Biochemist: How does an antibody grip a largely helical surface where acidic and basic side chains lie among hydrophobic ones? That is the problem posed by the DNA binding domain of an alphaproteobacterial 6-O-methylguanine DNA methyltransferase.

The target sequence is: MRRALLGYVGEIPVGSVVEVATLAEALNLPARHVAHILSRLGDDEAELLPWHRVIPRGGAFTKAQMGRPRTIRQIGLLQAEGVPFVDGDRLDMASVTCWQPPDTHLSTFWADLEDDEPA

The starting antibody Fv is: VH: QVQLVQSGAEVKKPGASVKVSCKASGYTFTDYVINWVRQATGQGLEWMGWMNPGNGVTGYAQKFQGRVTMTRNTSISTAYMELSSLRSEDTAVYYCARGGPLTTGSFLDRMDVWGQGTTVTVSS VL: QSVLTQPPSVSAAPGQKVTISCSGSSSDVDPDSVYWYQQLPGTAPKLLIYSNKKRPSGIPDRFSGSKSGTSATLGITGLQTGDEADYYCGTLDSTRLNYIVFGGGTKLTVL

In silico complex, binder last:
């Protein structure tokens, strides 16, 4: 499951975003499980993957999330890509480009991870 | 060969403006952020801001907000930094530096290719 | 004012090992990546270490980086006279959006 999620994340184009729920649906996982995996990225993974393009529901960060250095970094990276914001901590969801995971990518990852699927 | 080549030295009077150019070659110009960093004689590095050549979006250090403008011409793969209302404290070497790939989570603060620097002298 | 503190100078003899520290506040911590730059006299800075510990192609393995909490360290072994330079750490300031900070720099003298 982790490899399939990270494979999708690596394909999110510059200037595009995807909600956690959209990735969760594509992987048939609870949204909280996807968020948990992403919150535990190692330094090497966080450097190589566009993790910042995975956004919370409605593009709105909670007060607790805004207290995290990683959230501040995420917002900065999105702004540098030209992703529009309404209030500095909420994406302009009417203007952003939302990315959809391709079906082909999912089936490739499932073939490699079939025996390791969590309950 | 990935390269950033900057315009030549400038001598300016206080109150003037300077515009430094930075021509990129050997890579896709719009795939990487351009940072501008300056260094006064015998001093450390001071980050001025970044510019995304693909869309023109910028972020400036607060110290320079209102005085700096970072732009580009993508047809000639060239970035520009213009600093206005110059004063003697602006005497420095100005560098452009390429960020990391935009496909990564670290494209802002990884500066892997630097220009040779442009000396700007502000004297009365 | 910089939030990254480096010693102003360090020195060691050829062949020896030296370390250069870079200390930030707790707000600059994980997952922030620390970068190291070498600036030889009269030249532009050169990326030496990225993502805390990775070396770009062409950087010898006697240069190493590590990070623990808000503190990062550049290690140089087998010192050569050609290593005499200024060394800067850098990172994204997690307290200000889109704000890159450098340490004050460390002058390395090779005796």
């Amino acid at each position: 499951m982790r490899r399939a999620l990270l494979g999708y994340v690596g394909e999110i184009p510059v200037g595009s975003v995807v909600e956690v729920a959209t990735l969760a649906e594509a992987l048939n996982l609870p949204a909280r499980h996807v968020a948990h995996i992403l919150s535990r990225l190692g330094d090497d993974e966080a450097e190589l993957l566009p993790w910042h393009r995975v956004i919370p529901r409605g593009g709105a960060f909670t007060k607790a999330q805004m207290g995290r250095p990683r959230t501040i970094r995420q917002i900065g990276l999105l702004q540098a890509e030209g992703v529009p914001f309404v209030d500095g901590d909420r994406l302009d969801m009417a203007s952003v480009t939302c990315w959809q995971p391709p079906d082909t990518h999912l089936s490739t990852f499932w073939a490699d991870l079939e025996d390791d699927e969590p309950a | 060969q990935v390269q950033l080549v900057q315009s030549g030295a400038e001598v300016k009077k206080p109150g003037a403006s300077v515009k430094v150019s930075c021509k990129a070659s050997g890579y896709t110009f719009t795939d990487y952020v351009i940072n501008w960093v300056r260094q006064a004689t015998g001093q450390g590095l001071e980050w001025m801001g970044w510019m995304n050549p693909g869309n023109g979006v910028t972020g400036y250090a607060q110290k320079f907000q209102g005085r700096v403008t970072m732009t580009r011409n993508t047809s000639i793969s060239t970035a520009y930094m213009e600093l206005s209302s110059l004063r003697s404290e602006d005497t420095a070497v100005y560098y452009c530096a390429r960020g990391g790939p935009l496909t990564t989570g670290s494209f802002l603060d990884r500066m892997d290719v630097w220009g040779q620097g442009t000396t700007v002298t502000v004297s009365s | 004012q910089s939030v990254l503190t480096q010693p102003p100078s360090v020195s060691a003899a050829p062949g020896q090992k030296v370390t250069i520290s870079c200390s930030g506040s707790s707000s600059d911590v994980d997952p922030d990546s620390v970068y190291w730059y070498q600036q030889l006299p009269g030249t532009a800075p050169k990326l030496l270490i990225y993502s805390n510990k990775k070396r770009p192609s062409g950087i010898p393995d006697r240069f190493s980086g590590s990070k623990s909490g808000t503190s990062a360290t550049l290690g140089i072994t087998g010192l050569q006279t050609g290593d005499e330079a200024d060394y800067y750490c850098g990172t994204l300031d997690s307290t200000r959006l889109n704000y890159i900070v450098f340490g004050g720099g460390t002058k390395l003298t090779v005796l």

Structural biologist: The structures and binding effects we discuss are all computed, not observed. Numbering is sequential along each chain, and residues without a heavy-chain or light-chain label are the target's. Each candidate is built on the best design so far, the reference.

Biochemist: Heavy-chain S106 hydrogen-bonds to E47, and heavy-chain F107 rests against L77, A80 and E81. Would heavy-chain S106G and F107H hurt binding?

Structural biologist: No, the prediction shows no real effect, so the reference stays. Glycine gives up the E47 bonds, while histidine contacts E47 and hydrogen-bonds to R73, which may offset the losses.

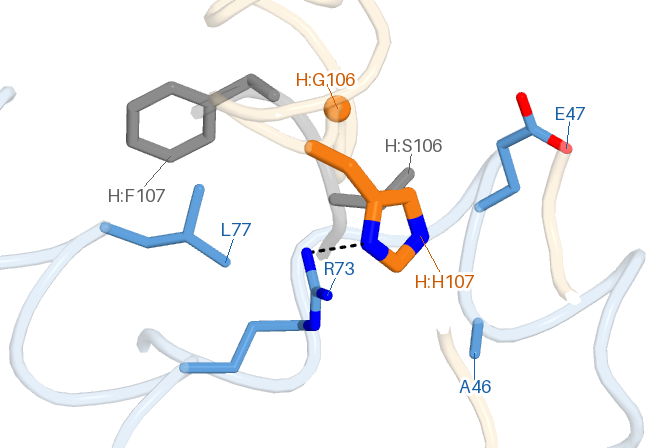
Heavy-chain S106G and F107H near target E47, R73 and L77, with the old binder overlaid on the new pose, old side chains gray, new ones orange and target residues blue. The close-ups each come from a single predicted structure, whose polar contacts are dashed; a bond that most other predictions lack is treated as absent in the text.

Biochemist: Heavy-chain N52 hydrogen-bonds to the A80 backbone, and heavy-chain T104 grazes the stretch around L48. Is the candidate with heavy-chain N52W and T104V stronger or weaker than the reference?

Structural biologist: Far weaker, as predicted. No reliable pose emerges, so I can only suspect the lost hydrogen bond or tryptophan's bulk.

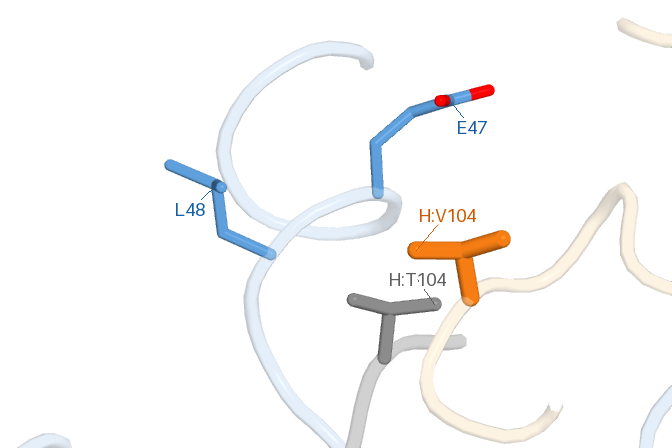
Heavy-chain T104V beside target E47 and L48.

Biochemist: Heavy-chain W50 lies against A80, which heavy-chain N52 also holds. Is binding enhanced by heavy-chain W50F and N52V?

Structural biologist: No, predicted binding is diminished, and the pose is uncertain. A smaller ring and a side chain unable to hydrogen-bond may loosen the hold on A80.

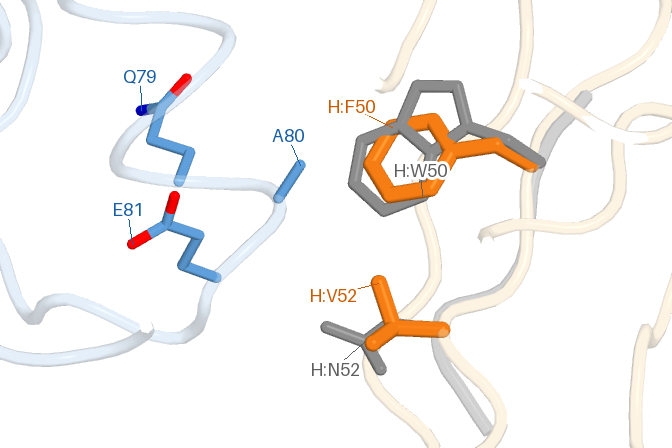
Heavy-chain W50F and N52V beside target Q79, A80 and E81.

Biochemist: Heavy-chain G105 makes backbone hydrogen bonds with E47 and L49, while light-chain N98 touches G76 and hydrogen-bonds to Q79. Would heavy-chain G105Y with light-chain N98D hurt?

Structural biologist: Yes, it's predicted to hurt badly, with no trustworthy pose. Such a close backbone approach may leave room only for glycine, though the added negative charge could also matter.

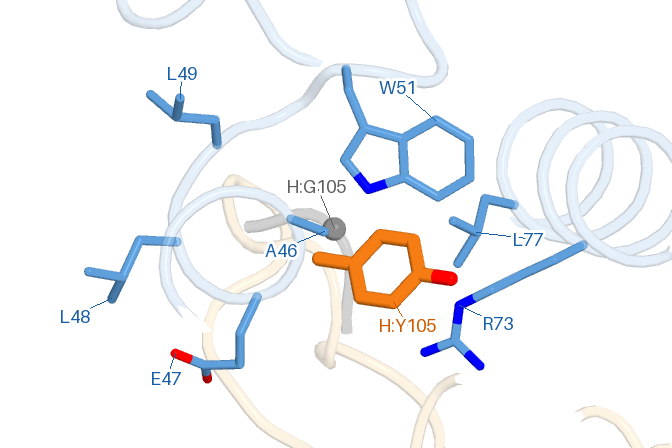
Heavy-chain G105Y overlaid on the earlier pose, near target E47, L49 and W51.

Biochemist: Heavy-chain L108 contacts L77 and A80, and light-chain S27 has no steady contact. Is heavy-chain L108V with light-chain S27I stronger or weaker?

Structural biologist: Neither, it's modelled about on par, and the reference stands. The shorter valine only skims those residues, and isoleucine finds no lasting partner. Leucine's full reach seems dispensable here.

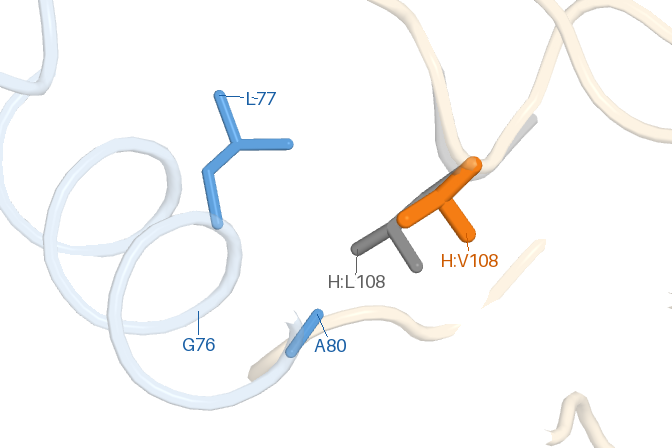
Heavy-chain L108V beside target G76, L77 and A80.

Biochemist: Heavy-chain N55 hydrogen-bonds to the E81 backbone, and heavy-chain T103 brushes V14, L48, P50 and R53. Do heavy-chain N55K and T103S enhance binding?

Structural biologist: Yes, predicted binding is enhanced, and this becomes the reference. Lysine loses the hydrogen bond and serine keeps the same light contacts, so the contacts don't explain the gain. Longer-range attraction between lysine and E81 is one possibility.

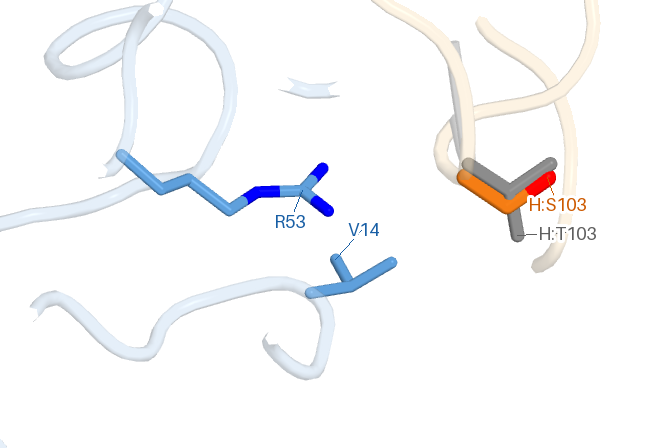
Heavy-chain T103S beside target V14 and R53.

Biochemist: Heavy-chain S106 hydrogen-bonds to E47, and heavy-chain R110 forms a salt bridge with it. Would heavy-chain S106D and R110L hurt how the antibody sticks?

Structural biologist: Yes, a large loss is predicted. The pose is unresolved, but removing a positive partner and adding a carboxylate beside E47 probably turns attraction into repulsion.

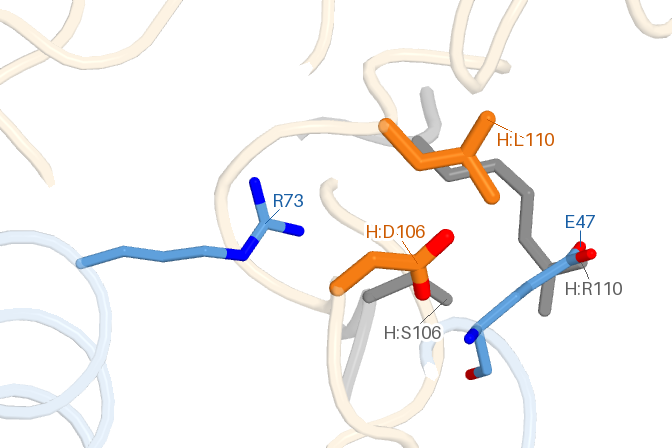
Heavy-chain S106D and R110L near target E47 and R73.

Biochemist: Heavy-chain N52 holds the A80 backbone, and light-chain S51 hydrogen-bonds to E47. Is heavy-chain N52R with light-chain S51R stronger or weaker?

Structural biologist: Weaker, by prediction. The heavy-chain arginine hydrogen-bonds to the E81 backbone, and the light-chain arginine pairs with E47 but approaches the positive R73. Heavy-chain S106 loses part of its hold on E47, and heavy-chain L102 loses its V14 contact. Repulsion and disturbed packing may outweigh the new bonds.

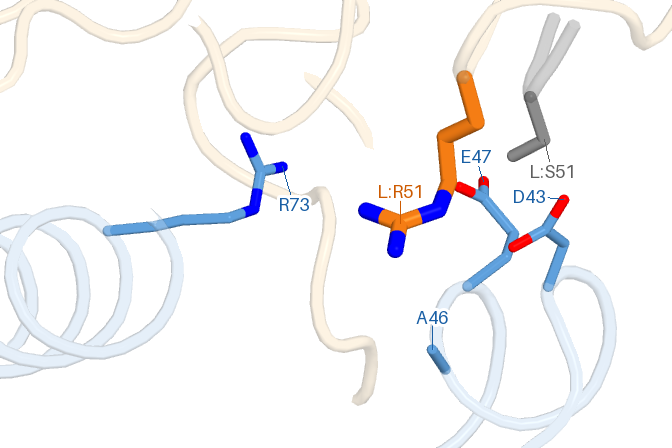
Light-chain S51R among target D43, A46, E47 and R73.

Biochemist: Light-chain Y50, in the framework, leans on E47, and light-chain L92 on R73. Is binding enhanced by light-chain Y50I and L92D?

Structural biologist: No, computed binding is diminished, although isoleucine still contacts E47 and aspartate forms a salt bridge with R73. That bridge may not repay the cost of stripping water from a charge, or the aromatic ring may be missed.

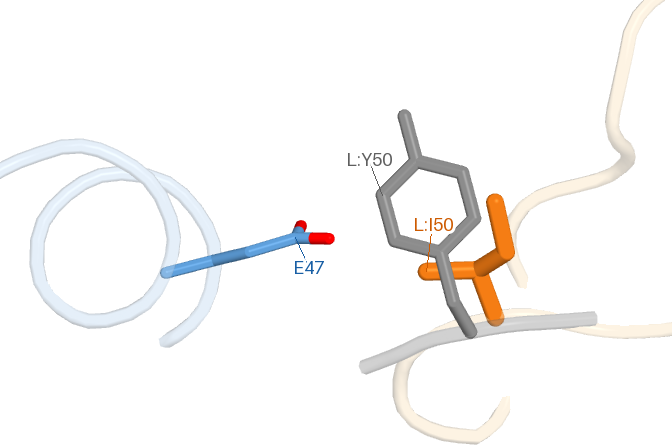
Light-chain Y50I beside target E47.

Biochemist: Heavy-chain S103 lightly touches V14, L48, P50 and R53, while heavy-chain R110 pairs with E47. Would heavy-chain S103D and R110Y hurt?

Structural biologist: Yes, they're predicted to hurt greatly, leaving no dependable pose. This candidate also removes the arginine, which suggests its charge matters, though the aspartate may share the blame.

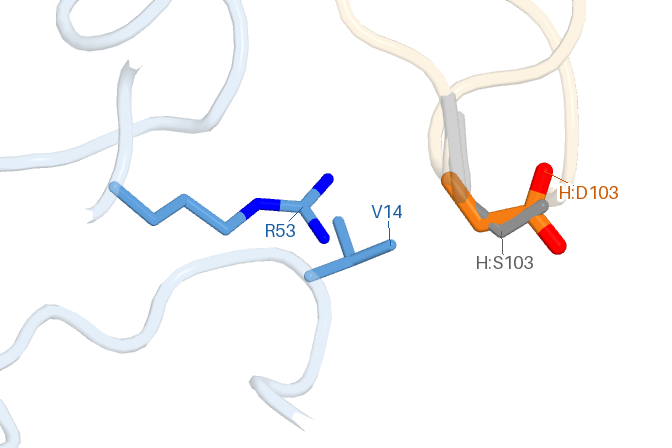
Heavy-chain S103D beside target V14 and R53.

Biochemist: Light-chain Y35 has no steady target contact, and light-chain R96 only grazes I72. Is the candidate with light-chain Y35Q and R96V stronger or weaker?

Structural biologist: Much weaker in the prediction, and it cannot be placed with confidence. The old contacts don't account for that. Perhaps these residues help shape the binding loops.

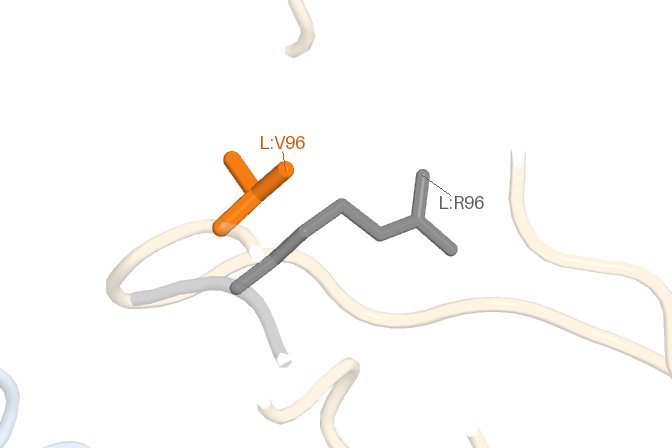
Light-chain R96V, with no target residue close enough to draw.

Biochemist: In the reference, heavy-chain V57 sits against G82, and heavy-chain T104 against L48. Do heavy-chain V57I and T104R enhance binding?

Structural biologist: Yes, modelled binding is enhanced, and both replacements enter the reference. Isoleucine just skims Q79 through G82, while arginine keeps the L48 contact and forms a salt bridge with D116. Its long, charge-tipped side chain plausibly serves both partners, but neither replacement is tested alone.

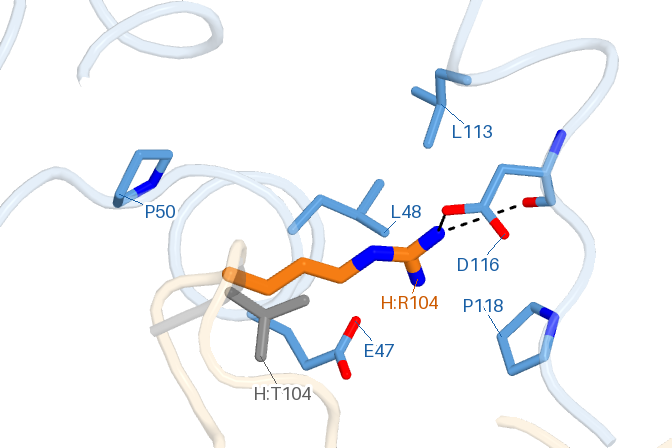
Heavy-chain T104R near target L48, P50 and D116.

Biochemist: Heavy-chain D109, initially paired with R73, has no steady contact in this reference. Light-chain L97 lies against I72 and I75. Would heavy-chain D109Y with light-chain L97K hurt?

Structural biologist: No, they're actually predicted to help, and both are carried forward. Tyrosine settles against R73 and L77, while lysine makes no lasting contact. Heavy-chain S106 and light-chain Y50 also regain contacts with E47. The aromatic packing may more than repay the lost leucine contacts, though the replacements' effects can't be separated.

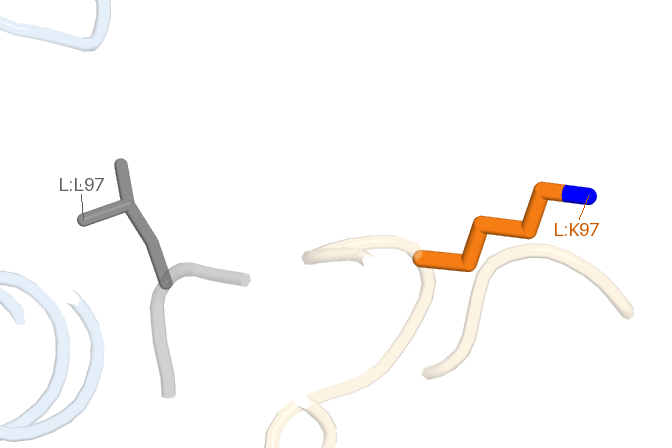
Light-chain L97K, with the old binder overlaid on the new pose and no target residue near enough to draw.

Biochemist: Heavy-chain S103 still brushes the patch around V14 and R53, and heavy-chain R110 now bridges E47 and E117. Is the candidate with heavy-chain S103V and R110N stronger or weaker?

Structural biologist: Far weaker, by prediction. Valine keeps serine's glancing contacts, but asparagine scarcely reaches E47 and the salt bridges vanish. Lost charge is the likeliest cause, consistent with the other candidates lacking this arginine.

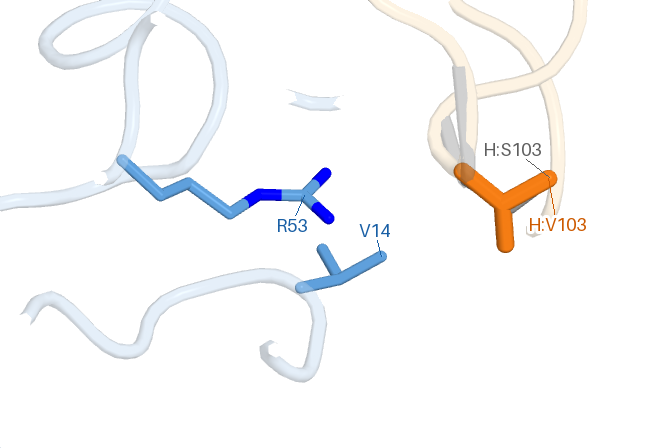
Heavy-chain S103V beside target V14 and R53.

Biochemist: Which design comes out best overall?

Structural biologist: The one carrying heavy-chain N55K, V57I, T103S, T104R and D109Y, plus light-chain L97K. It is predicted to bind far better than the start, with a confidently modelled interface.

Its sequence is: VH: QVQLVQSGAEVKKPGASVKVSCKASGYTFTDYVINWVRQATGQGLEWMGWMNPGKGITGYAQKFQGRVTMTRNTSISTAYMELSSLRSEDTAVYYCARGGPLSRGSFLYRMDVWGQGTTVTVSS VL: QSVLTQPPSVSAAPGQKVTISCSGSSSDVDPDSVYWYQQLPGTAPKLLIYSNKKRPSGIPDRFSGSKSGTSATLGITGLQTGDEADYYCGTLDSTRKNYIVFGGGTKLTVL

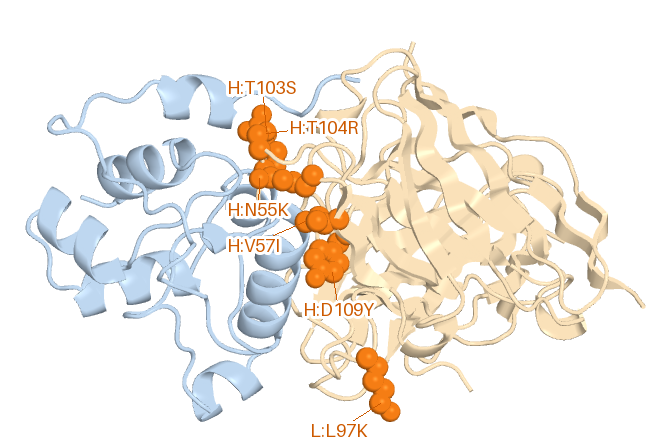
The final complex, with the target pale blue, the binder pale orange and side chains that differ from the start as orange spheres.

Biochemist: So what does this target want from a binder?

Structural biologist: The predictions favor surrounding E47 with positive charge and hydrogen-bond donors: heavy-chain R110, supported by the hydroxyls of heavy-chain S106 and light-chain Y35 and S51. They favor glycine at heavy-chain 105 for a close backbone approach, and heavy-chain W50 and N52 to cover and hydrogen-bond A80.

Around L77, the best model uses the aromatic rings of heavy-chain F107 and Y109. Heavy-chain L102 covers V14, light-chain L92 lies along R73, and light-chain R96 reaches D89. Heavy-chain R104 keeps its L48 contact, though its D116 bridge doesn't persist.

Replacements come in pairs here, so single-position lessons remain inferences. Still, the predictions argue against removing heavy-chain R110, adding acid beside E47, crowding heavy-chain positions 52 and 105, or trading established packing for a salt bridge, especially near a like charge.